# Mutating an antibody Fv against YafQ

The target is the mRNA interferase YafQ from Myroides.

Target sequence: MYQLQLTSQFKKDFKKIKNNKKRLKKVLDLIDLLIEGGVGNVPIEMRPHKLIGNWNGRLECHLESDYLIIWFEEKNPNIIRLEHVGSHSELFEWFC

Starting Fv, numbered sequentially along each chain: VH: QVQLVQSGAEVKKPGASVKVSCKASGYILSNQSIHWVRQAPGQRLEWMGWIIPGDGKTRYSQKFQDRVTITRDTSTTTAYMELSSLRSEDTAVYYCALEKYKTIPYGLRIWGQGTMVTVSS VL: DIVMTQSPDSLAVSLGERATINCKSSQSVLDSDLGTNLLAWYQQKPGQPPNLLIYWGSIRASGVPDRFSGSGSGTDFTLTISSLQAEDVAVYYCHQDHSSDYTFGGGTKVEIK

Here is the predicted structure of the unmutated complex.
Amino acid sequence: MYQLQLTSQFKKDFKKIKNNKKRLKKVLDLIDLLIEGGVGNVPIEMRPHKLIGNWNGRLECHLESDYLIIWFEEKNPNIIRLEHVGSHSELFEWFC
Amino acid sequence: QVQLVQSGAEVKKPGASVKVSCKASGYILSNQSIHWVRQAPGQRLEWMGWIIPGDGKTRYSQKFQDRVTITRDTSTTTAYMELSSLRSEDTAVYYCALEKYKTIPYGLRIWGQGTMVTVSS
Amino acid sequence: DIVMTQSPDSLAVSLGERATINCKSSQSVLDSDLGTNLLAWYQQKPGQPPNLLIYWGSIRASGVPDRFSGSGSGTDFTLTISSLQAEDVAVYYCHQDHSSDYTFGGGTKVEIK
């Protein structure tokens, strides 16, 4: 199991989806999987993978074809830090 | 998956104390909490308090704060609720329940089976 | 303390009909950090512990049938069972997780008419 941390940016991103029940449920279900077992619990169809470049060490997966979540995993202690959730266009702004 | 297993039914006399145990079969993380909730026959659920097993921090309902003590044993992953100065109206089923993550409160997803405490003379 | 008020106290509904349960909090249960209402619904059958149905006002817990839905915001919340089944005979409780003094509603008993 992992302890959960939310960044300020994730909280901002998360608030944008509060009126989309379907998307909100996808995010919450994924958070539950991550807390239980990290990236190893993410289904293959969600395409979990590591990011490169300035975001090296971060993980991402697809909740929808154009809707992503980005997090960091720490060990000793086990921590999941949720950093971003959003569309690809929003992600490009974050990587700038 | 965490399961909560409580100690067996108890019969007590007025003025006595009871200590109910709640054993977790799995890891309890430092940011989780164990809640105690009771239900008298035919009555609503009543929240009694919680403990964070990681640091032992507790919070009690104002109704019970003078009579309830919640403790834990981290080596056995067990929480305890002790209710003192028992009265007949304390006859109830006592539940423990796990709050999985305080940073994302999902409600009380995992409940113990309940412990019947009967207070009669 | 946040007081949780449920209505009605009991409800008789024909099989396949809609059941509606209301819950009102004395204060807002909106969490400003998460932007969501910290309000849950529980089902309790005789001799069993409560079972979580809905959290954050409207999100179904895993394994809960689609006929259960939650709605509302701020202080006014509704649990709806769109087509009552025999196994839905139970007492339903709302519960707030916004204050650290967690409180339950008085319960609503749902029966088959």

All structures and effects below come from prediction rather than measurement, and may not reflect real binding.

## VH K100L and VL S58N

VH K100 in CDR-H3 forms a salt bridge with target D32, and VL S58 in CDR-L2 rests against target K21. For predicted binding, this pair of mutations is harmful. No reliable pose emerges. Leucine cannot pair with a carboxylate, which is a plausible cause, though either mutation could be responsible.

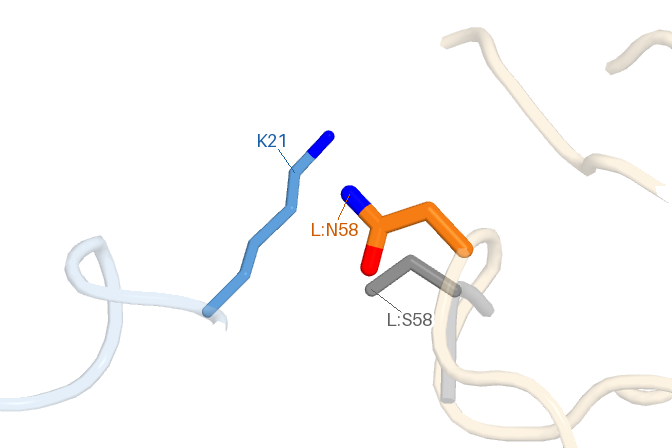
VL S58N beside target K21, with the old side chain gray, the new one orange and target residues blue. The close-ups each come from a single predicted structure, whose polar contacts are dashed; some don't hold up in repeat predictions, and the text doesn't count them.

## VL D33R

VL D33 in CDR-L1 pairs with target K11. With arginine there, predicted binding deteriorates versus the best design so far, still the starting Fv. The pose becomes uncertain, probably because an attraction has turned into repulsion between positive charges.

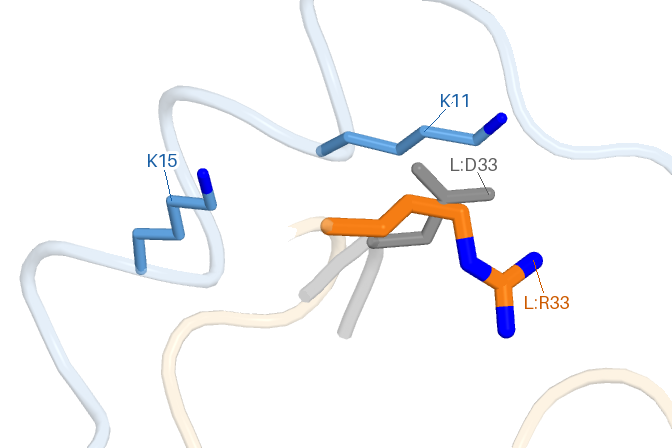
VL D33R with target K11 and K15.

## VH N31V/Y106R and VL V29L

VH N31 grazes target Q3 and L4, while VH Y106 lies against target L28 and hydrogen bonds to its backbone. VL V29 has no consistent contact. With these mutations included, the binder is expected to underperform the best design so far. There is no dependable pose to show which one matters.

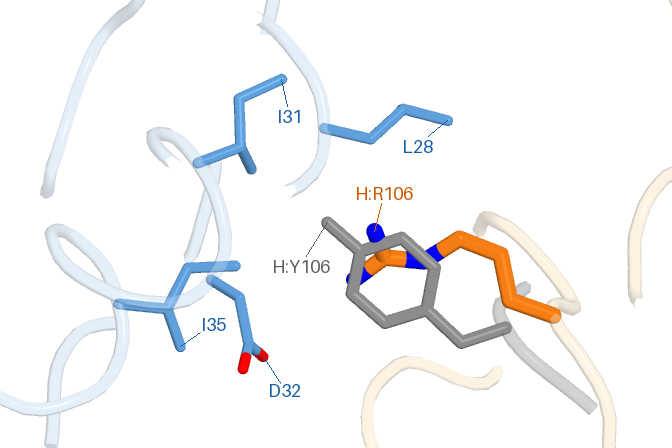
VH Y106R overlaid on the earlier pose, with target L28, I31, D32 and I35.

## VH S30K/Y106L and VL D33E/I59K

VH S30 hydrogen bonds to target Q3, and VH Y106 holds target L28. VL D33 pairs with target K11, and VL I59 sits on target L24. Against the same baseline, the set lowers predicted affinity. The placement is unreliable, but losing tyrosine's hydrogen bond or putting lysine against a leucine could each contribute.

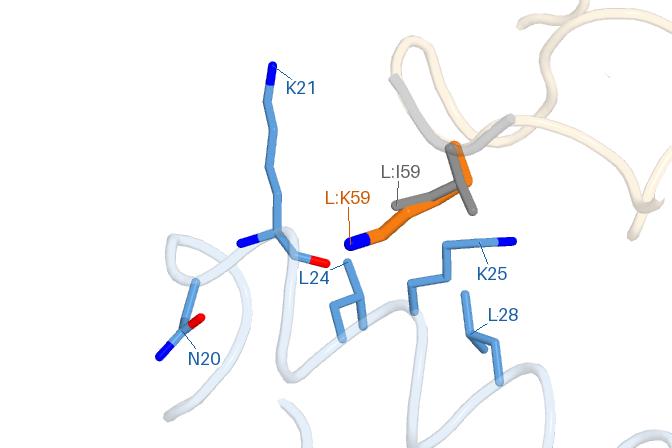
VL I59K overlaid on the earlier pose, with target K21, L24 and K25 among its neighbors.

## VH K100R/Y101M

VH K100 bridges to target D32, and VH Y101 leans on target I35. The affinity prediction comes back flat, so neither mutation is kept. Arginine reaches both target D32 and E36, and methionine covers target L4, I31 and I35. Meanwhile, VH Y106 shifts its hydrogen bond from target L28 to D32. A longer contact list need not mean a better design.

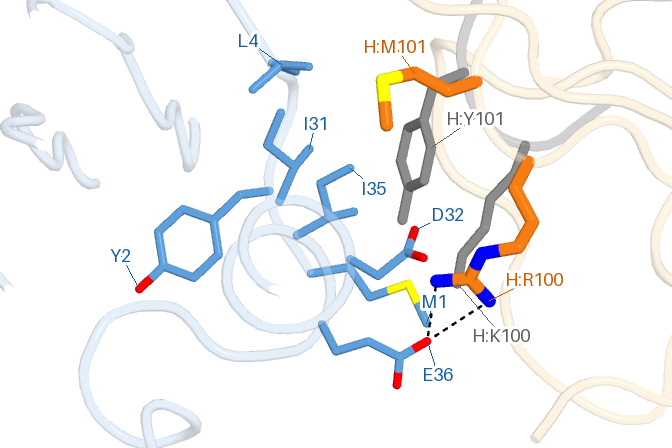
VH K100R/Y101M with target residues including L4, I31, D32, I35 and E36.

## VH Y106R

This time the tyrosine on target L28 is replaced by itself. It would seem that Y106R leaves predicted affinity higher, and it is carried forward. Arginine preserves the packing and backbone hydrogen bond while adding a salt bridge to target D32. Its long stem and charged tip likely suit a helix with a leucine near an aspartate. The earlier loss with Y106R therefore seems to have depended on the accompanying mutations.

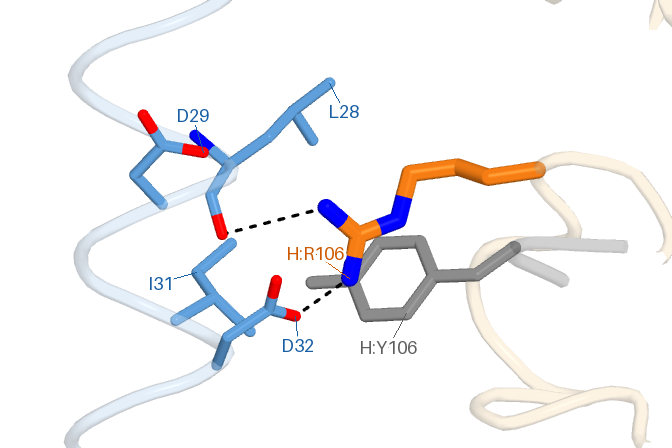
VH Y106R with target L28, D29, I31 and D32.

## VH G54L/Y101N and VL V29L

VH Y101 now contacts target D32 and I35, hydrogen bonding to the former. VH G54 and VL V29 make no regular contact. For predicted binding, the combination is beneficial, and all three mutations stay.

The new side chains touch little: VH L54 brushes target Q3, and VH N101 skims target L4, I31 and I35. However, VH N31 gains hydrogen bonds to the backbone of target Y2 and L4, and VH K100 bridges to target D32. VH S30 loses its bond to target Q3, and VH R106 its bond to target L28. The benefit may come from the loops resettling.

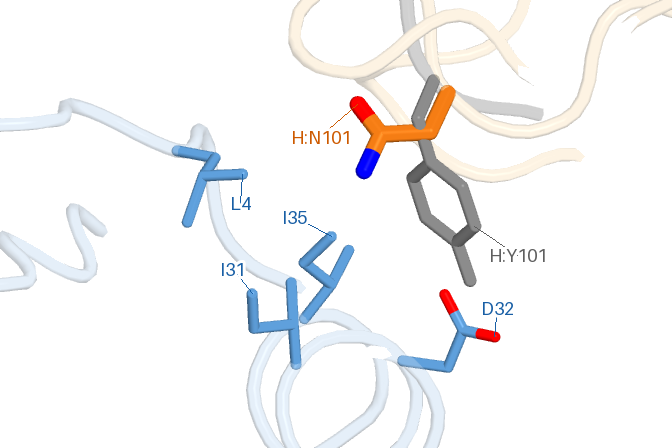
VH Y101N with target L4, I31, D32 and I35.

## VH S30R and VL S32T/G35E

VH S30 hydrogen bonds to the backbone of target Y2. VL S32 bonds through backbone to target K15, which VL G35 just reaches. Predicted binding deteriorates sharply versus the best design so far. No convincing pose remains. Each replacement is bulkier, so crowding is one possibility.

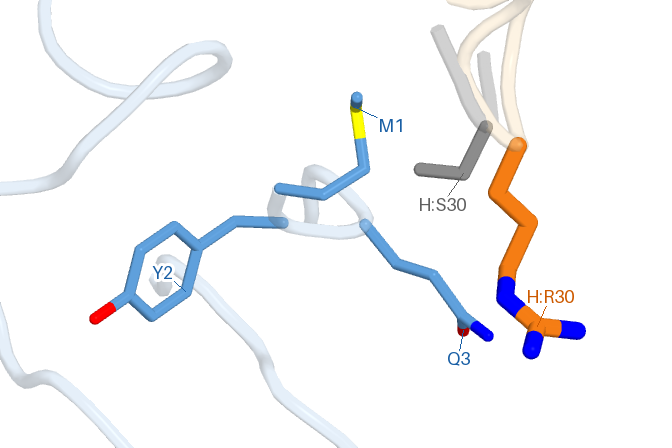
VH S30R overlaid on the earlier pose, with target M1, Y2 and Q3.

## VH S30T/K100P/T103N/I104L

VH S30 bonds to target Y2, and VH K100 to target D32. VH T103 and I104 cover target L4 and L6, with I104 also reaching target I31. Carrying this set, the binder should fall short of the best design so far in predicted affinity.

Proline gives up the salt bridge, and neither VH N103 nor L104 packs against target L6. N103 gains a hydrogen bond to the target L4 backbone, while VH T30 rests on target M1. The lost charge pair and thinner hydrophobic coverage probably outweigh those additions.

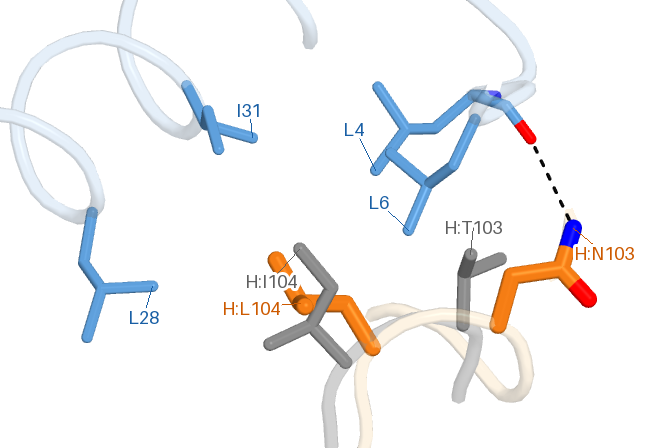
VH T103N/I104L with target L4, L6, L28 and I31.

## VH R106H and VL D33G/I59D

VH R106 and VL D33 pair with target D32 and K11, respectively, and VL I59 lies across target K21 and L24. With the best design so far as the baseline, these mutations greatly lower predicted affinity. The pose is unresolved, but the chemistry suggests two lost salt bridges and an acid pushed against a leucine.

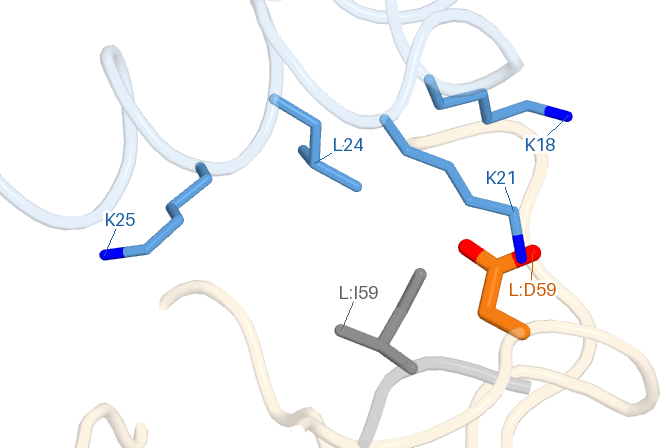
VL I59D with target K18, K21, L24 and K25.

## VH Q32R and VL S58D

VH Q32 in CDR-H1 has no lasting contact, and VL S58 makes a backbone hydrogen bond with target K21. The affinity prediction goes up, and both mutations are kept. VH R32 forms a salt bridge with target E36, while VL D58 adds one with target K21 and retains the hydrogen bond. Matching these charges apparently outweighs some lost CDR-H1 contacts with target M1, Q3 and L4, although the credit cannot be divided.

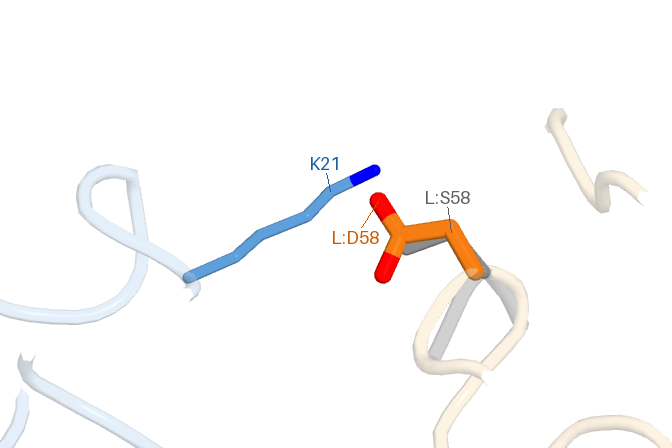
VL S58D beside target K21.

## VH I104K and VL G35Y

VH I104 nestles against target L4 and I31, and VL G35 lightly touches target K15 and K18. This pair appears to leave predicted affinity far lower, with no trustworthy pose. Burying lysine among hydrophobic residues is a likely cost, and tyrosine may not fit where glycine did.

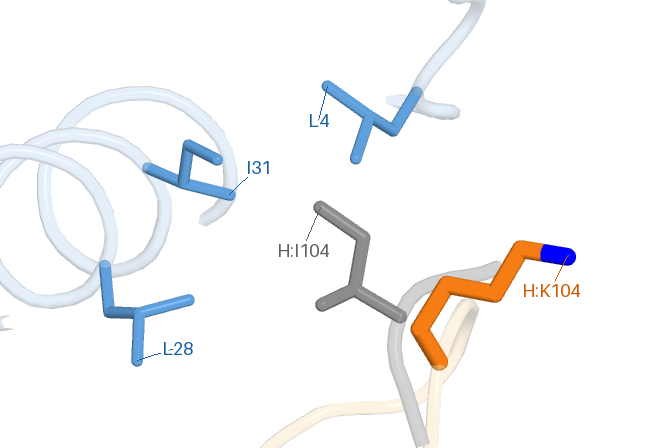
VH I104K with target L4, L28 and I31.

## VH T103E

VH T103 lies on L4 and L6 of the target's strand. For predicted binding, glutamate here is inconsequential, and threonine stays. E103 only skims the two leucines, while VH N31 regains contact with target Q3. That packing by threonine seems dispensable in this background.

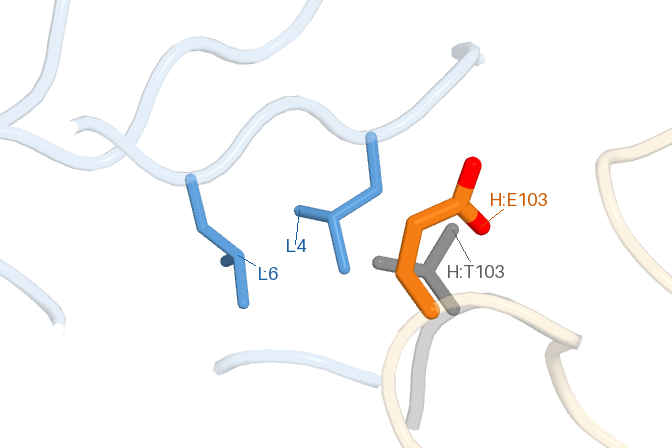
VH T103E with target L4 and L6.

## VH N31V/I52Y and VL I59L/Y102H

VH N31 grazes target Y2, Q3 and I35, and VL I59 contacts target K21. VH I52 and VL Y102 have no steady partners. Predicted binding improves over the best design so far, and all four are carried forward.

VH V31 packs against target M1, Y2 and Q3, and VL L59 spans target K21 and L24. VH Y52 brushes target Q3, while VL H102 stays out of contact. VH L54 also settles onto target Q3, and VH T103 bonds to the target L4 backbone. Snugger packing at both patches is a reasonable explanation, though no mutation is isolated.

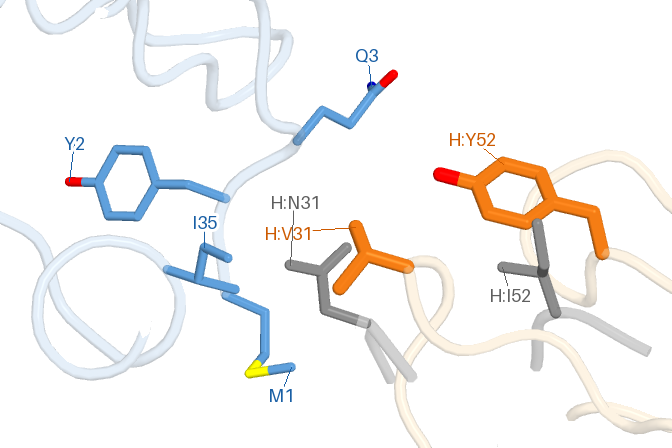
VH N31V/I52Y with target M1, Y2, Q3 and I35.

## VH Y52M and VL L34P/Y55W/L59F

VH Y52 and framework residue VL Y55 lightly touch target Q3 and L28, respectively. VL L34 sits on target F14, and VL L59 on target K21 and L24. With this set included, the binder is expected to trail the best design so far by a wide margin.

VL P34 and F59 keep their partners, and VH M52 loses contact. VL W55 packs against target L28, but VL W56 lets go of it. VH V31 also loses target Q3, and VH I104 loses target I31. The larger rings or the proline may be displacing their neighbors.

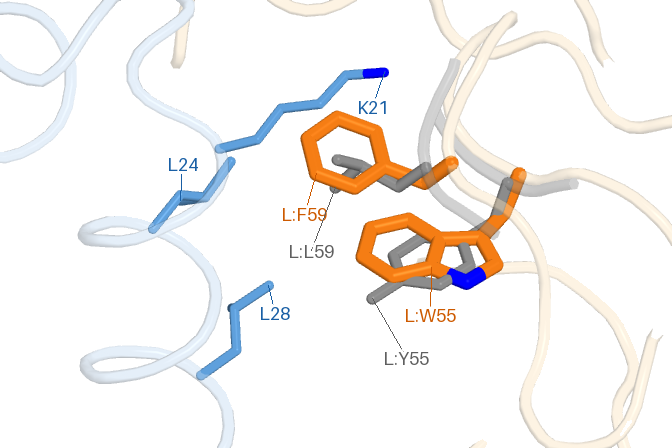
VL Y55W/L59F with target K21, L24 and L28.

## VH I28D/I34V and VL G35D

Neither VH isoleucine contacts the target consistently, and VL G35 just reaches target K15. Relative to the best design so far, the set lowers predicted affinity. VH D28 grazes target M1, and VH V34 makes no contact. VL D35 presses against target K15 without a salt bridge, while VL L34 comes off target F14. That loss may matter more than the hydrogen bond VH R106 regains with target L28.

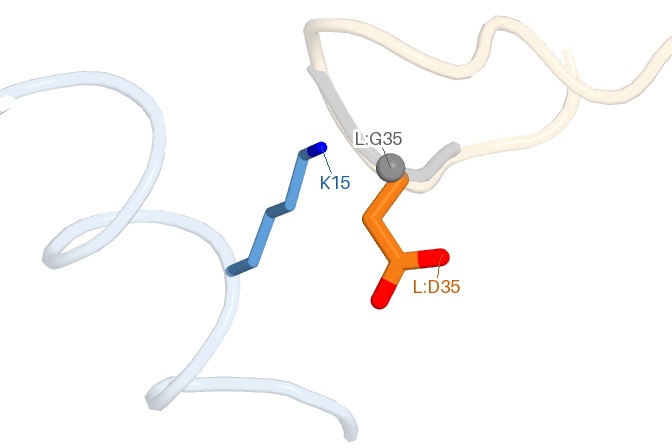
VL G35D beside target K15.

## VH K102M/T103E and VL G35D

VH K102 has no regular partner, and VH T103 covers target L4 and L6 while bonding to the L4 backbone. VL G35 is marginally in touch with target K15. The affinity prediction drops steeply.

VH M102 makes no contact, and VH E103 keeps only the packing on target L4. VL D35 bridges to target K18, yet VL L34 again leaves target F14. Since T103E alone was neutral earlier, suspicion falls on the other mutations or on the hydrogen bond threonine has since acquired.

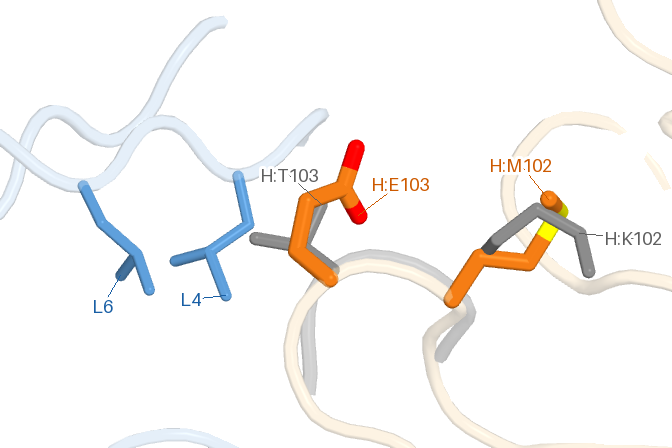
VH K102M/T103E with target L4 and L6.

## VH Y27L/R106K and VL L34D/R60N

VH Y27 and VL R60 graze target M1 and K25, respectively. VH R106 holds target L28 and D32, and VL L34 covers target F14. These mutations would seem to leave predicted affinity much lower.

VH K106 retains both contacts, VL N60 makes a backbone hydrogen bond with target K25, and VH L27 loses touch. VL D34 only skims target F14 and the nearby lysines, and VL D33 loses its salt bridge to target K11. Replacing leucine with an acid against an aromatic ring is the likeliest problem.

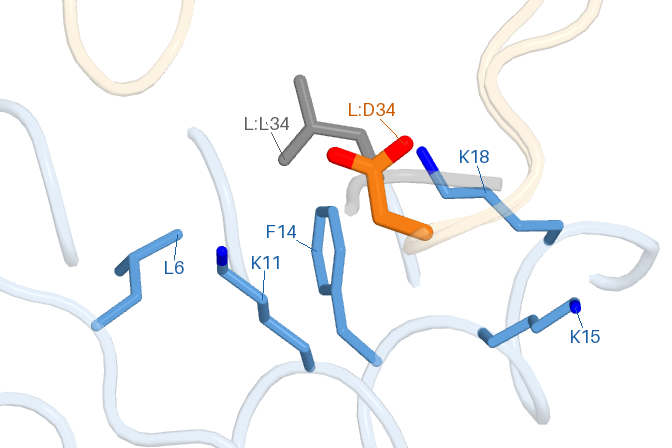
VL L34D with target L6, K11, F14, K15 and K18.

## What YafQ wants from a binder

The best design overall carries VH N31V/Q32R/I52Y/G54L/Y101N/Y106R and VL V29L/S58D/I59L/Y102H. It has a confidently modelled interface and is predicted to bind far better than the starting Fv.

Final sequence: VH: QVQLVQSGAEVKKPGASVKVSCKASGYILSVRSIHWVRQAPGQRLEWMGWIYPLDGKTRYSQKFQDRVTITRDTSTTTAYMELSSLRSEDTAVYYCALEKNKTIPRGLRIWGQGTMVTVSS VL: DIVMTQSPDSLAVSLGERATINCKSSQSLLDSDLGTNLLAWYQQKPGQPPNLLIYWGDLRASGVPDRFSGSGSGTDFTLTISSLQAEDVAVYYCHQDHSSDHTFGGGTKVEIK

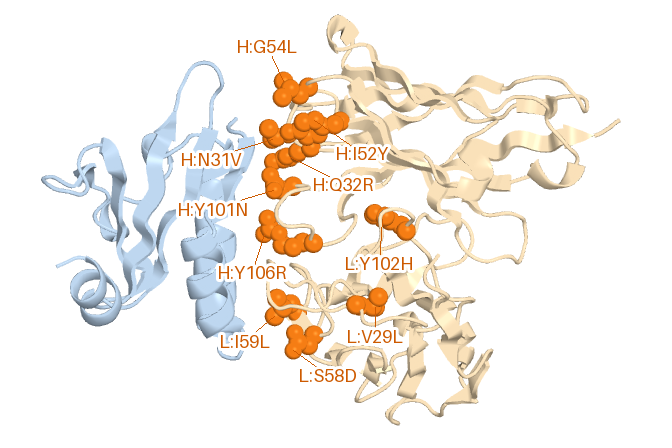
The final complex, with the target pale blue, the binder pale orange and the mutated side chains as orange spheres.

The predictions favor matched charges around hydrophobic packing. Target D32 and E36 suit the positive side chains of VH K100, R106 and R32, with arginine at 106 the only gain shown by a single mutation. Target K11 and K21 suit aspartates at VL 33 and 58.

Nonpolar side chains are favored at VH I104 for target L4, L6 and I31, and at VL L34, W56 and L59 for target F14, L24 and L28. VH V31 and L54 cover the target's N-terminus, with VH T103 bonding to the strand backbone. VH N101 rests on target L4 and I35, where a large side chain seems unnecessary.

The predictions argue against reversing the charge at VL 33. More tentatively, since these changes came in groups, avoid charges at VH 104, VL 34 or VL 59, removing the charge at VH 100, and replacing VL G35. A new salt bridge looks most useful when the packing beside it survives.